User: The binder covers a patch of beta strands and neighbouring loops on a bacterial MaoC-like domain-containing protein. How does the starting design, a helical minibinder, sit on that surface?

Target: MNGQDAFRALPVGRCVTVRKTVGESDVYLFAGITGDLSPNHVDEEYMKTTTYGRRIAHGALLVGLMSHASTKVITDLPGTIVSYGYDRVRFPAACFIGDTVTVTYEITGRDEAAMKTFARVTCTTQRGDVVAAATHILKVVE

Starting binder: GPPPTEEEAREAQAYADMGIGAVKRLSEEELGAALRRLNVLLQKNKDNPEAYDKLGEIDDKFILEHAKKKAEREAAQ

Co-folded model of the target and the binder:
Amino acid sequence: MNGQDAFRALPVGRCVTVRKTVGESDVYLFAGITGDLSPNHVDEEYMKTTTYGRRIAHGALLVGLMSHASTKVITDLPGTIVSYGYDRVRFPAACFIGDTVTVTYEITGRDEAAMKTFARVTCTTQRGDVVAAATHILKVVE
Amino acid sequence: GPPPTEEEAREAQAYADMGIGAVKRLSEEELGAALRRLNVLLQKNKDNPEAYDKLGEIDDKFILEHAKKKAEREAAQ
């Protein structure tokens, strides 16, 4: 009952957005939590020597922002709905510290037998760049 | 999920064969509609690596162009 009600509330076309400016603190906290201290993310002088010119956010941090959008899309729905996985995650452009990221999450497909939804998820910046893209899969468990 | 139908296979090939010029001529609305179809076609082709890779390449071009047109529209408002 709760699971079927939740699934019915996730039709194709349901769309949410979330927005966040990626700050230095976000990147350093993520590096600290994960241990990913690559110079790409934490060494500004090193990055000055690269084609990027500045420190960049972890791609995986951007996937974390996608996760926030997936929470928003299921907010107040009944039942147990979980993130099943991400397909074809890629980072076509760099996200710099200070960029404002908008995550757009749109349900584009459903598998009723499996109780799964598929969403196109993109992270874009104020510069018009796409800094992350994936298909997100929700599973309605119960 | 079920494999692509013959019509879906042709649709996927048509997208995969599009040049960047054709993509750039599409409206924001047309790009959005195509992206919804491409997401479905990508899922149906997960077990066909050649098709999946080709569709992914054109999907990336559609995503970039759609974001660009959306930004242009919002700036004009």

Reply: All structures and binding outcomes here are computed predictions, not measurements. The binder uses its third and fourth helices. On helix 3, L35 and N39 lie against target R120, while R36 and K46 pair with target E106 and D87, respectively. On helix 4, D59 and D60 face a cluster of target arginines, and I63 rests on target V130. Each round is compared with the best design so far, called the reference.

User: Binder N39 hydrogen-bonds to target T108 and T135 and lies against T108 and R120. What does N39F do to affinity?

Reply: It lowers the predicted affinity, so N39 stays. The variant cannot be placed reliably on the target. A phenyl ring may be too bulky for this polar spot, and it cannot replace the amide's hydrogen bonds.

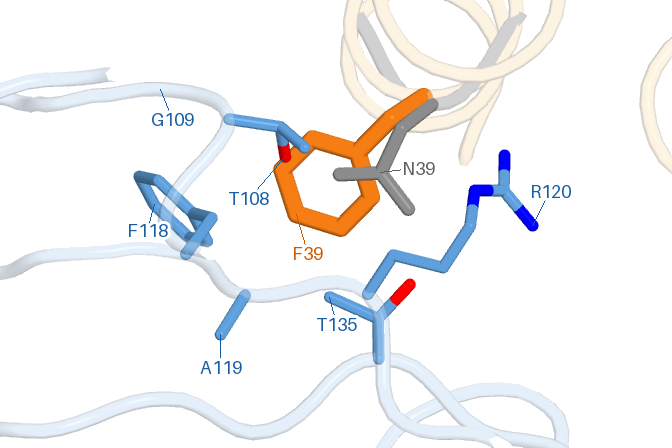
N39F is overlaid on the reference pose near target T108, R120 and T135, with the old side chain gray, the new one orange and target residues blue. Each close-up shows one of several predicted models, with close polar atoms joined by dashes; some don't hold up in repeat predictions, and the text doesn't count them.

User: Binder D59 forms salt bridges with target R88, R90 and R120. Might D59I be expected to bind more poorly?

Reply: Yes, poorer binding is expected, and the substitution is dropped. No dependable bound structure emerges, but isoleucine presumably leaves the clustered arginines without a countercharge between them.

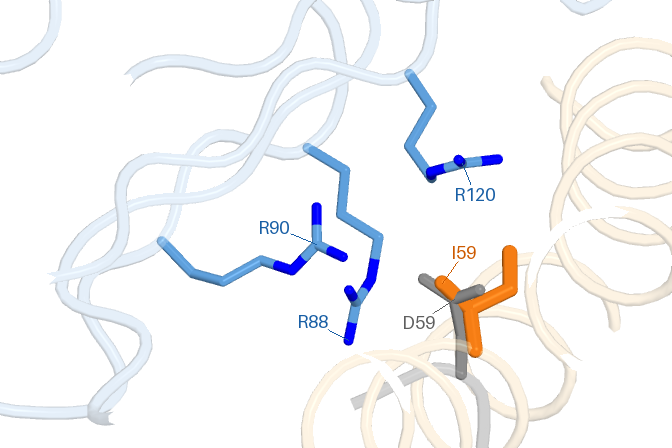
D59I is shown with target R88, R90 and R120.

User: Its neighbour D60 pairs with target R88 and R90. Would one expect D60Q to bind less well than the reference?

Reply: Yes, weaker binding is predicted, so D60 remains. The variant's placement is uncertain. Glutamine is polar but neutral, which suggests that hydrogen bonding cannot stand in for the negative charge here.

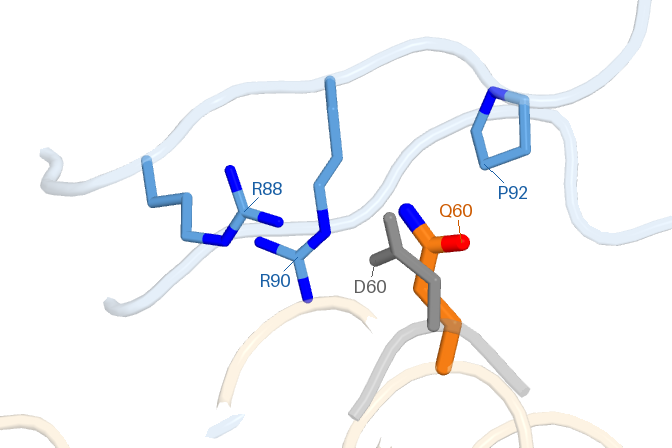
D60Q is shown with target R88, R90 and P92.

User: Binder I63 rests on target V130. Any binding penalty from I63L?

Reply: None; it brings a large predicted bonus and becomes the reference. L63 touches target T122 as well as V130. Further along the binder, L64 meets target P92, and K68 lies against target G128 and hydrogen-bonds to the R127 backbone, although binder Q43 leaves target F118. Leucine branches farther from the backbone than isoleucine and suits helices better, which may help helix 4 settle onto the surface.

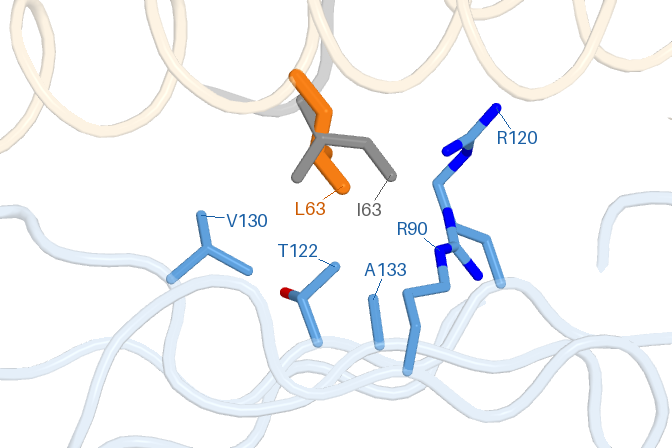
I63L is shown with target T122, V130 and A133.

User: Binder A71, late in helix 4, only grazes target loop residues R127 and G128. Does A71H bind more tightly than the reference?

Reply: No, predicted binding is essentially unchanged, and the reference stands. The histidine lies against both loop residues, while binder L63 loses contact with target V130. The gain and loss may cancel.

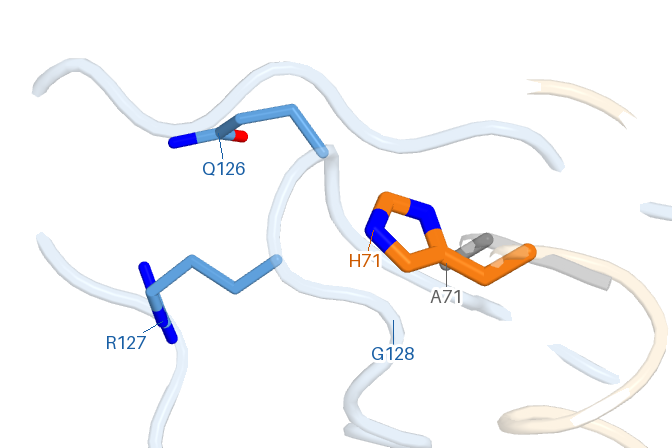
A71H is shown with target Q126, R127 and G128.

User: In the reference, binder N39 hydrogen-bonds to target T108, and A71 still skims that loop. Would N39D/A71H make binding worse or better?

Reply: Better, by prediction, and both substitutions are carried forward. D39 sits against target T108 and forms a salt bridge with R120. H71 rests on target R127 and G128 and hydrogen-bonds to the R127 backbone. Binder Q43 regains target F118, while binder K68 loses its hold on the loop and L63 leaves target T122. Since A71H alone changes little, N39D seems to contribute, either by itself or together with the histidine.

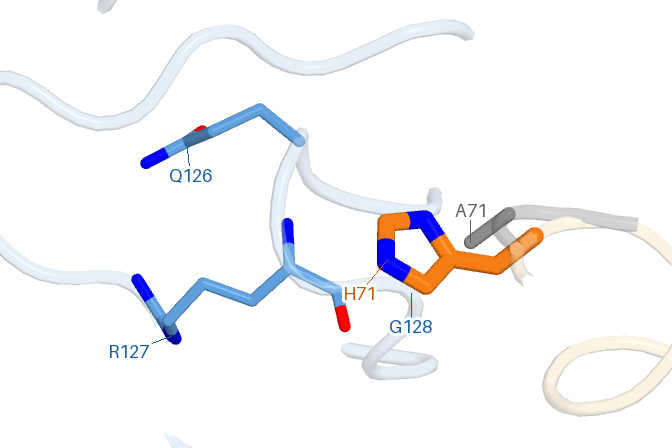
A71H is shown beside target Q126, R127 and G128.

User: Binder L64 lies against target P92 and V130. What does L64V do to affinity?

Reply: Nothing meaningful; predicted affinity holds steady, and L64 is kept. The shorter valine hardly reaches either residue, but binder L63 regains target T122. That may compensate, or the packing at position 64 may simply matter little.

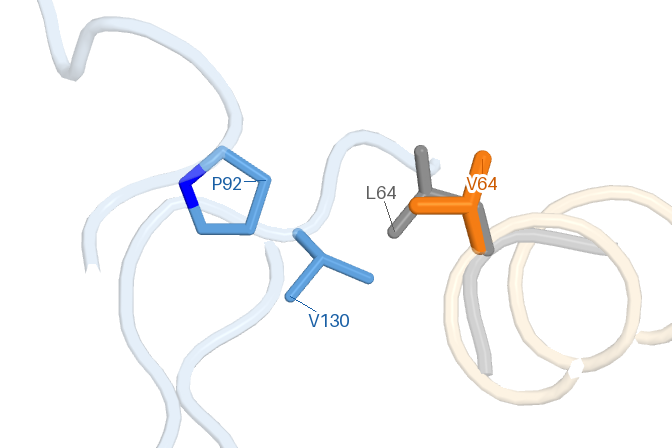
L64V is shown with target P92 and V130.

User: Binder D59 pairs with target R88, R90 and R120, while K68 now just brushes target G128. Might D59W/K68L be expected to bind more poorly?

Reply: Yes, much poorer binding is expected, and neither substitution is kept. There is no trustworthy pose to inspect. Replacing the aspartate with a bulky, uncharged ring is a plausible cause, given D59I, but this round cannot separate it from K68L.

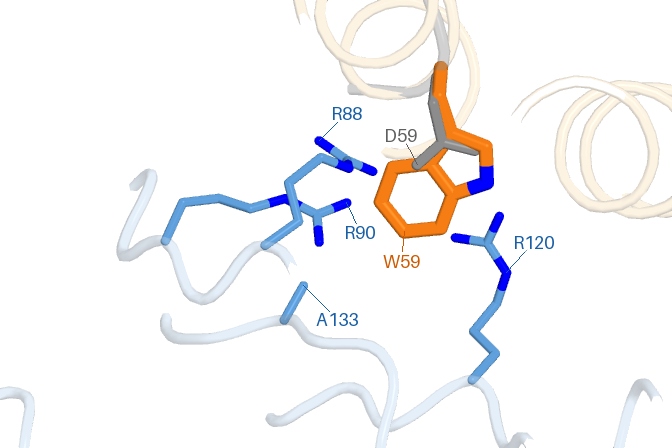
D59W is overlaid on the reference pose near target R88, R90, R120 and A133.

User: Binder H71 contacts target R127 and G128, with a hydrogen bond to the R127 backbone. Would the reversal, H71A, be expected to bind less well than the reference?

Reply: Yes, weaker binding is predicted, so H71 stays. Alanine keeps only a glancing contact with target G128, and the backbone of binder G56 loses its hydrogen bond to target R88. The histidine's reach to the loop apparently helps in the design carrying D39, although it makes little difference alongside N39.

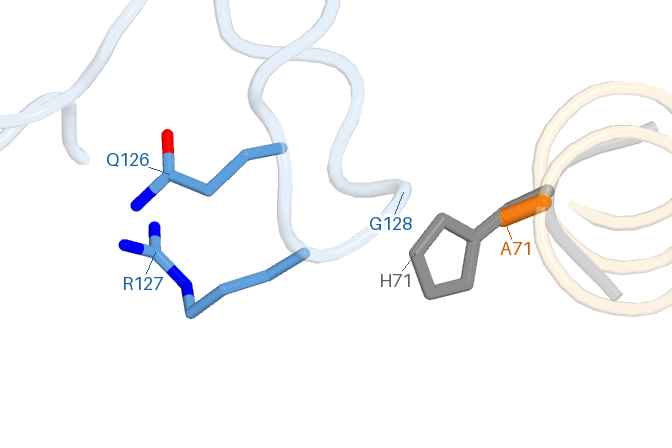
H71A is shown with target Q126, R127 and G128.

User: Binder L63 currently rests on target V130. Any binding penalty from L63W?

Reply: Yes, a large predicted penalty, and leucine is retained. Tryptophan spreads over target R90, R120, V121, T122, A133 and A134. Meanwhile, binder D59 loses its salt bridge to target R88, L35 its backbone hydrogen bond to target R120, and D39 its packing against target T108. The big ring seems to gain its contacts by disturbing the polar network next door.

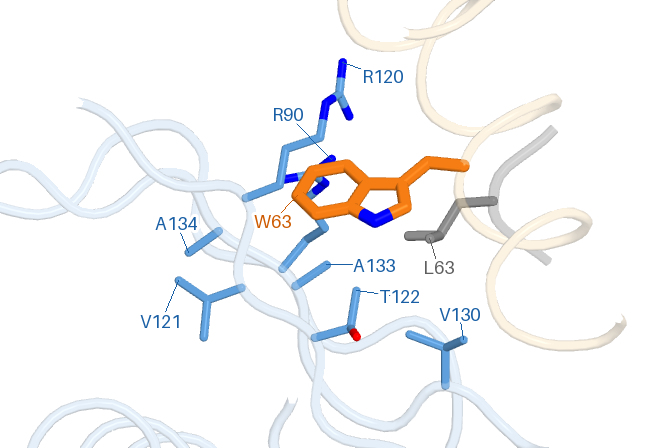
L63W is shown with target R90, R120, T122, V130 and A133.

User: Binder D60 still pairs with target R88 and R90. Does D60Y bind more tightly than the reference?

Reply: No; predicted binding is far weaker, and D60 stays. The variant has no reliable docked arrangement. Like glutamine, tyrosine removes the charge, and its bulk may be a further burden.

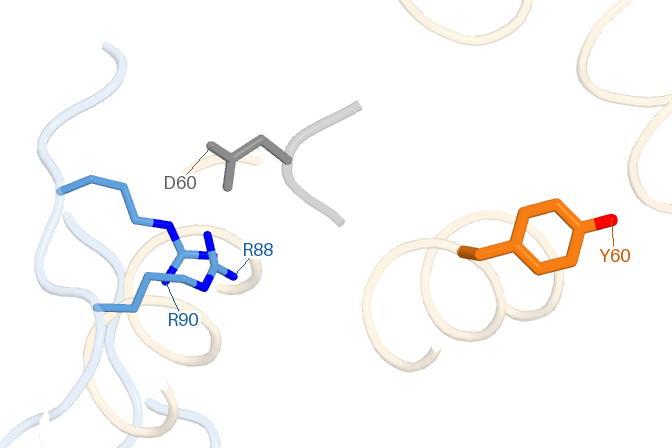
D60Y is overlaid on the reference pose near target R88 and R90.

User: Binder E7, in helix 1, has no lasting contact with the target, and L63 touches target V130. Would E7Q/L63V make binding worse or better?

Reply: Worse, by prediction, so both are discarded. V63 still touches target V130 and binder D39 gains a hydrogen bond to target T108, but H71 loses its bond to the target R127 backbone. Valine is beta-branched, like the original isoleucine, and may seat the helix less well, though an effect of E7Q cannot be excluded.

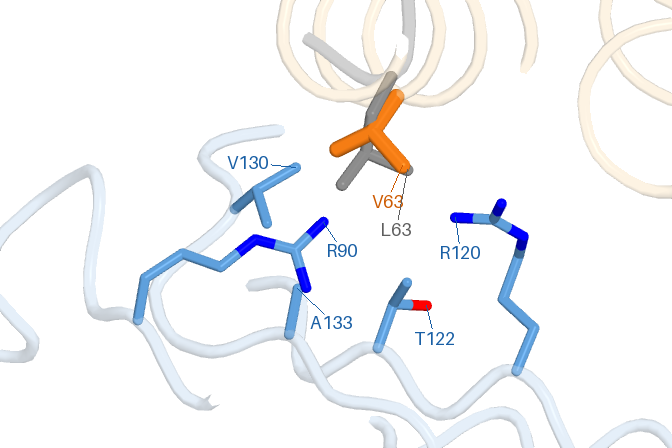
L63V is shown with target T122, V130 and A133.

User: Binder F62 is on helix 4 but makes no consistent target contact. What does F62L do to affinity?

Reply: It raises the predicted affinity and joins the reference. L62 also stays off the target, yet binder R36 gains packing and a salt bridge with target E106, and D39 hydrogen-bonds to target T108. Direct contact does not explain the gain; altered packing between the binder's helices might.

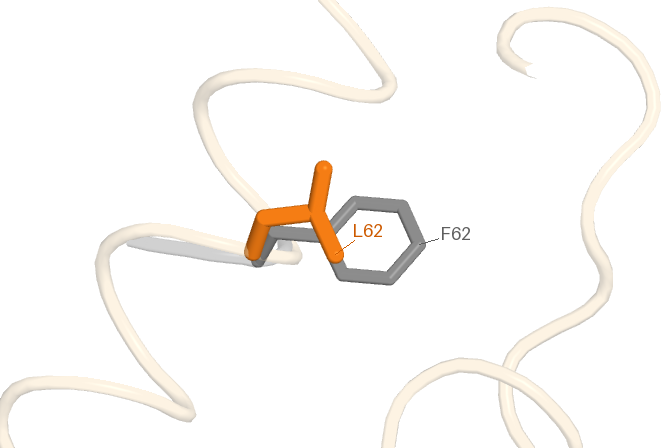
F62L is shown with no target residue close enough to be drawn.

User: Binder L35 lies against target R120 and hydrogen-bonds to it through the backbone. Might L35W be expected to bind more poorly?

Reply: Yes, much poorer binding is expected, and L35 remains. Tryptophan keeps those interactions and adds target T122, while binder D39 bonds to target T135 and L42 meets target R88. These contacts do not account for the loss, though the larger ring may strain the fit.

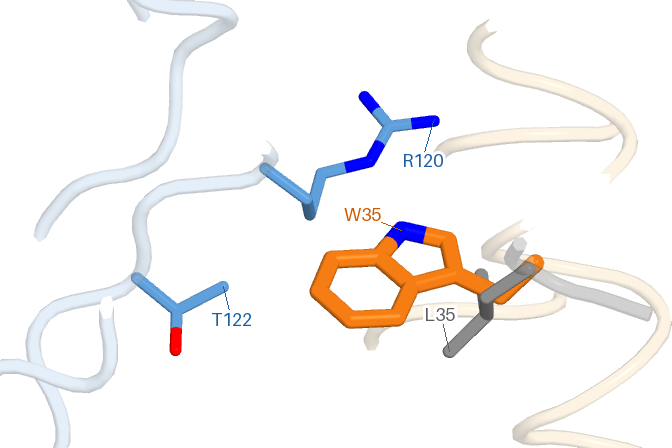
L35W is shown with target R120 and T122.

User: Binder D39 sits against target T108 and R120, with a hydrogen bond to the first and a salt bridge to the second. Would one expect D39S to bind less well?

Reply: No; better binding is predicted, and S39 is carried forward. Serine touches target T108 and hydrogen-bonds to R120, while binder G56 loses its backbone bond to target R88. A charge therefore seems unnecessary here. Taken with N39F, this suggests a tight site that suits a small polar side chain.

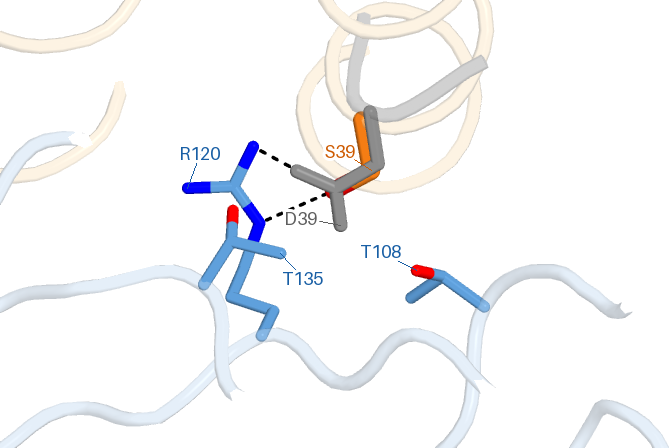
D39S is shown with target T108, R120 and T135.

User: In this reference, binder L63 contacts target T122 and V130. Any binding penalty from L63M?

Reply: None is predicted, and no bonus either, so L63 stays. Methionine keeps both contacts and reaches target A133. Flexible and unbranched, it probably fits the patch much as leucine does.

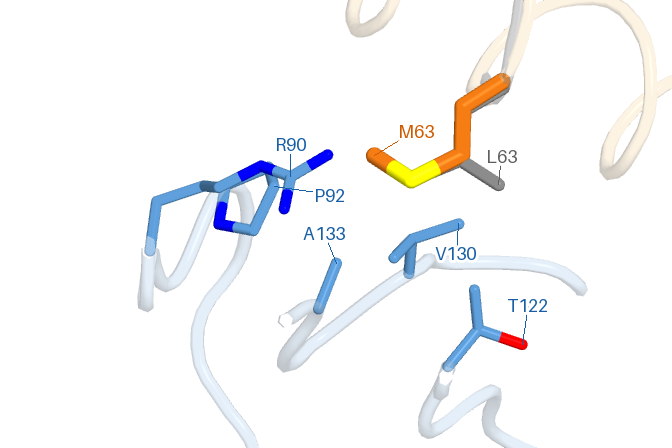
L63M is shown with target T122, V130 and A133.

User: Binder V40, on helix 3, grazes target T108, and D59 pairs with target R88, R90 and R120. Does V40Q/D59I bind more tightly than the reference?

Reply: No; modelled binding is far weaker, and the pair is dropped. Q40 lies against target T108 and hydrogen-bonds to its backbone, but I59 only brushes target R90. Binder L35 and S39 lose their hydrogen bonds to target R120, although G56 recovers its bond to target R88. The missing salt bridges are the likely problem, since D59I is also unfavorable alone; the effect of V40Q itself is unknown.

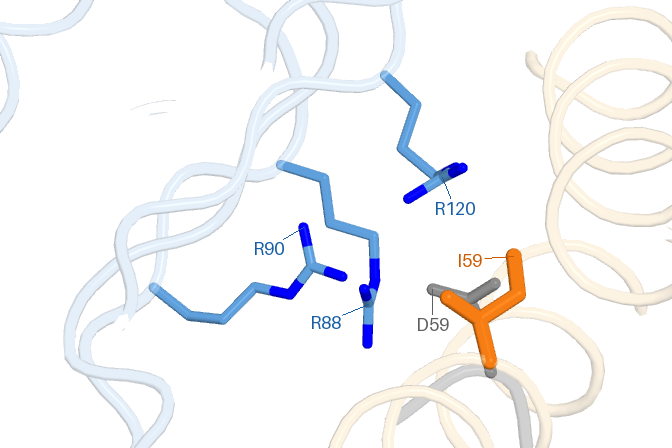
D59I is shown beside target R88, R90 and R120.

User: Binder D59 and D60 both pair with target R88 and R90, and D59 also with R120. Would D59Y/D60Y make binding worse or better?

Reply: Far worse, by prediction, so both aspartates stay. No credible bound arrangement emerges. The result fits the idea that the arginine cluster needs negative partners, which aromatic rings cannot supply.

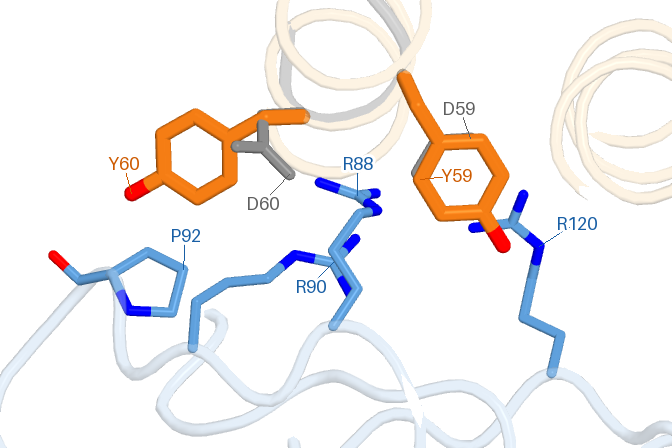
D59Y/D60Y is overlaid on the reference pose near target R88, R90, P92 and R120.

User: Binder L42, on helix 3, scarcely reaches target R88. What does L42H do to affinity?

Reply: It lowers the predicted affinity, and L42 is kept. The histidine settles against target R88, and binder H71 gains a hydrogen bond to the target R127 backbone, so the contacts leave the decline unexplained. Leucine may support the binder's own fold better.

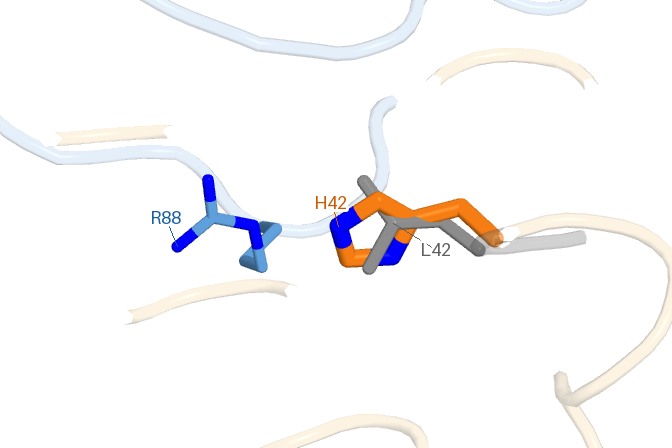
L42H is shown with target R88.

User: Which design comes out best overall?

Reply: The one carrying N39S/F62L/I63L/A71H. It is predicted to bind far better than the start, and its interface is modelled with confidence.

Final binder: GPPPTEEEAREAQAYADMGIGAVKRLSEEELGAALRRLSVLLQKNKDNPEAYDKLGEIDDKLLLEHAKKKHEREAAQ

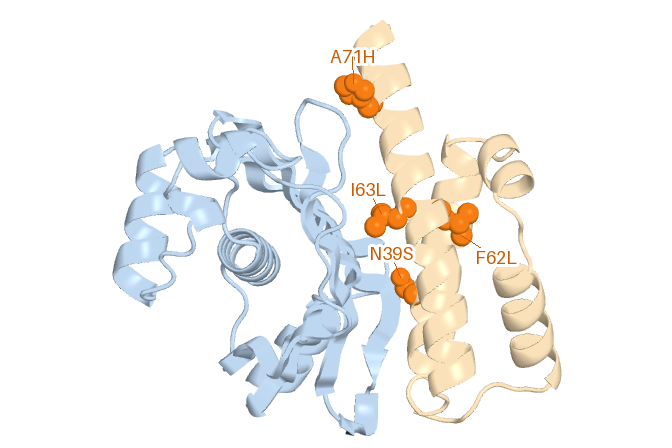
The whole final complex is shown with the target pale blue, the binder pale orange and the side chains that differ from the start as orange spheres.

User: What does this target want from a binder?

Reply: The predictions favor aspartates at binder positions 59 and 60, facing the cluster of target R88, R90 and R120. Beside them, position 63 suits a medium-sized hydrophobic side chain without beta branching, leucine or methionine, over target T122 and V130. On helix 3, they favor leucine at 35 against target R120 and a small polar residue at 39 beside target T108 and R120, with serine the best of those tried.

Histidine at binder position 71 can help at the target's R127 and G128 loop, depending on the rest of the design, and leucine at 62 seems to help indirectly. Binder R36, Q43 and Y52 contact target E106, F118 and R88, respectively, but no round tests them, while position 64 tolerates leucine or valine.

The predictions argue against removing either aspartate, placing large aromatic rings at 35, 39 or 63, or putting histidine at 42. Extra contact alone is a poor guide here: the favored designs match the target's charges and use side chains that fit the available space.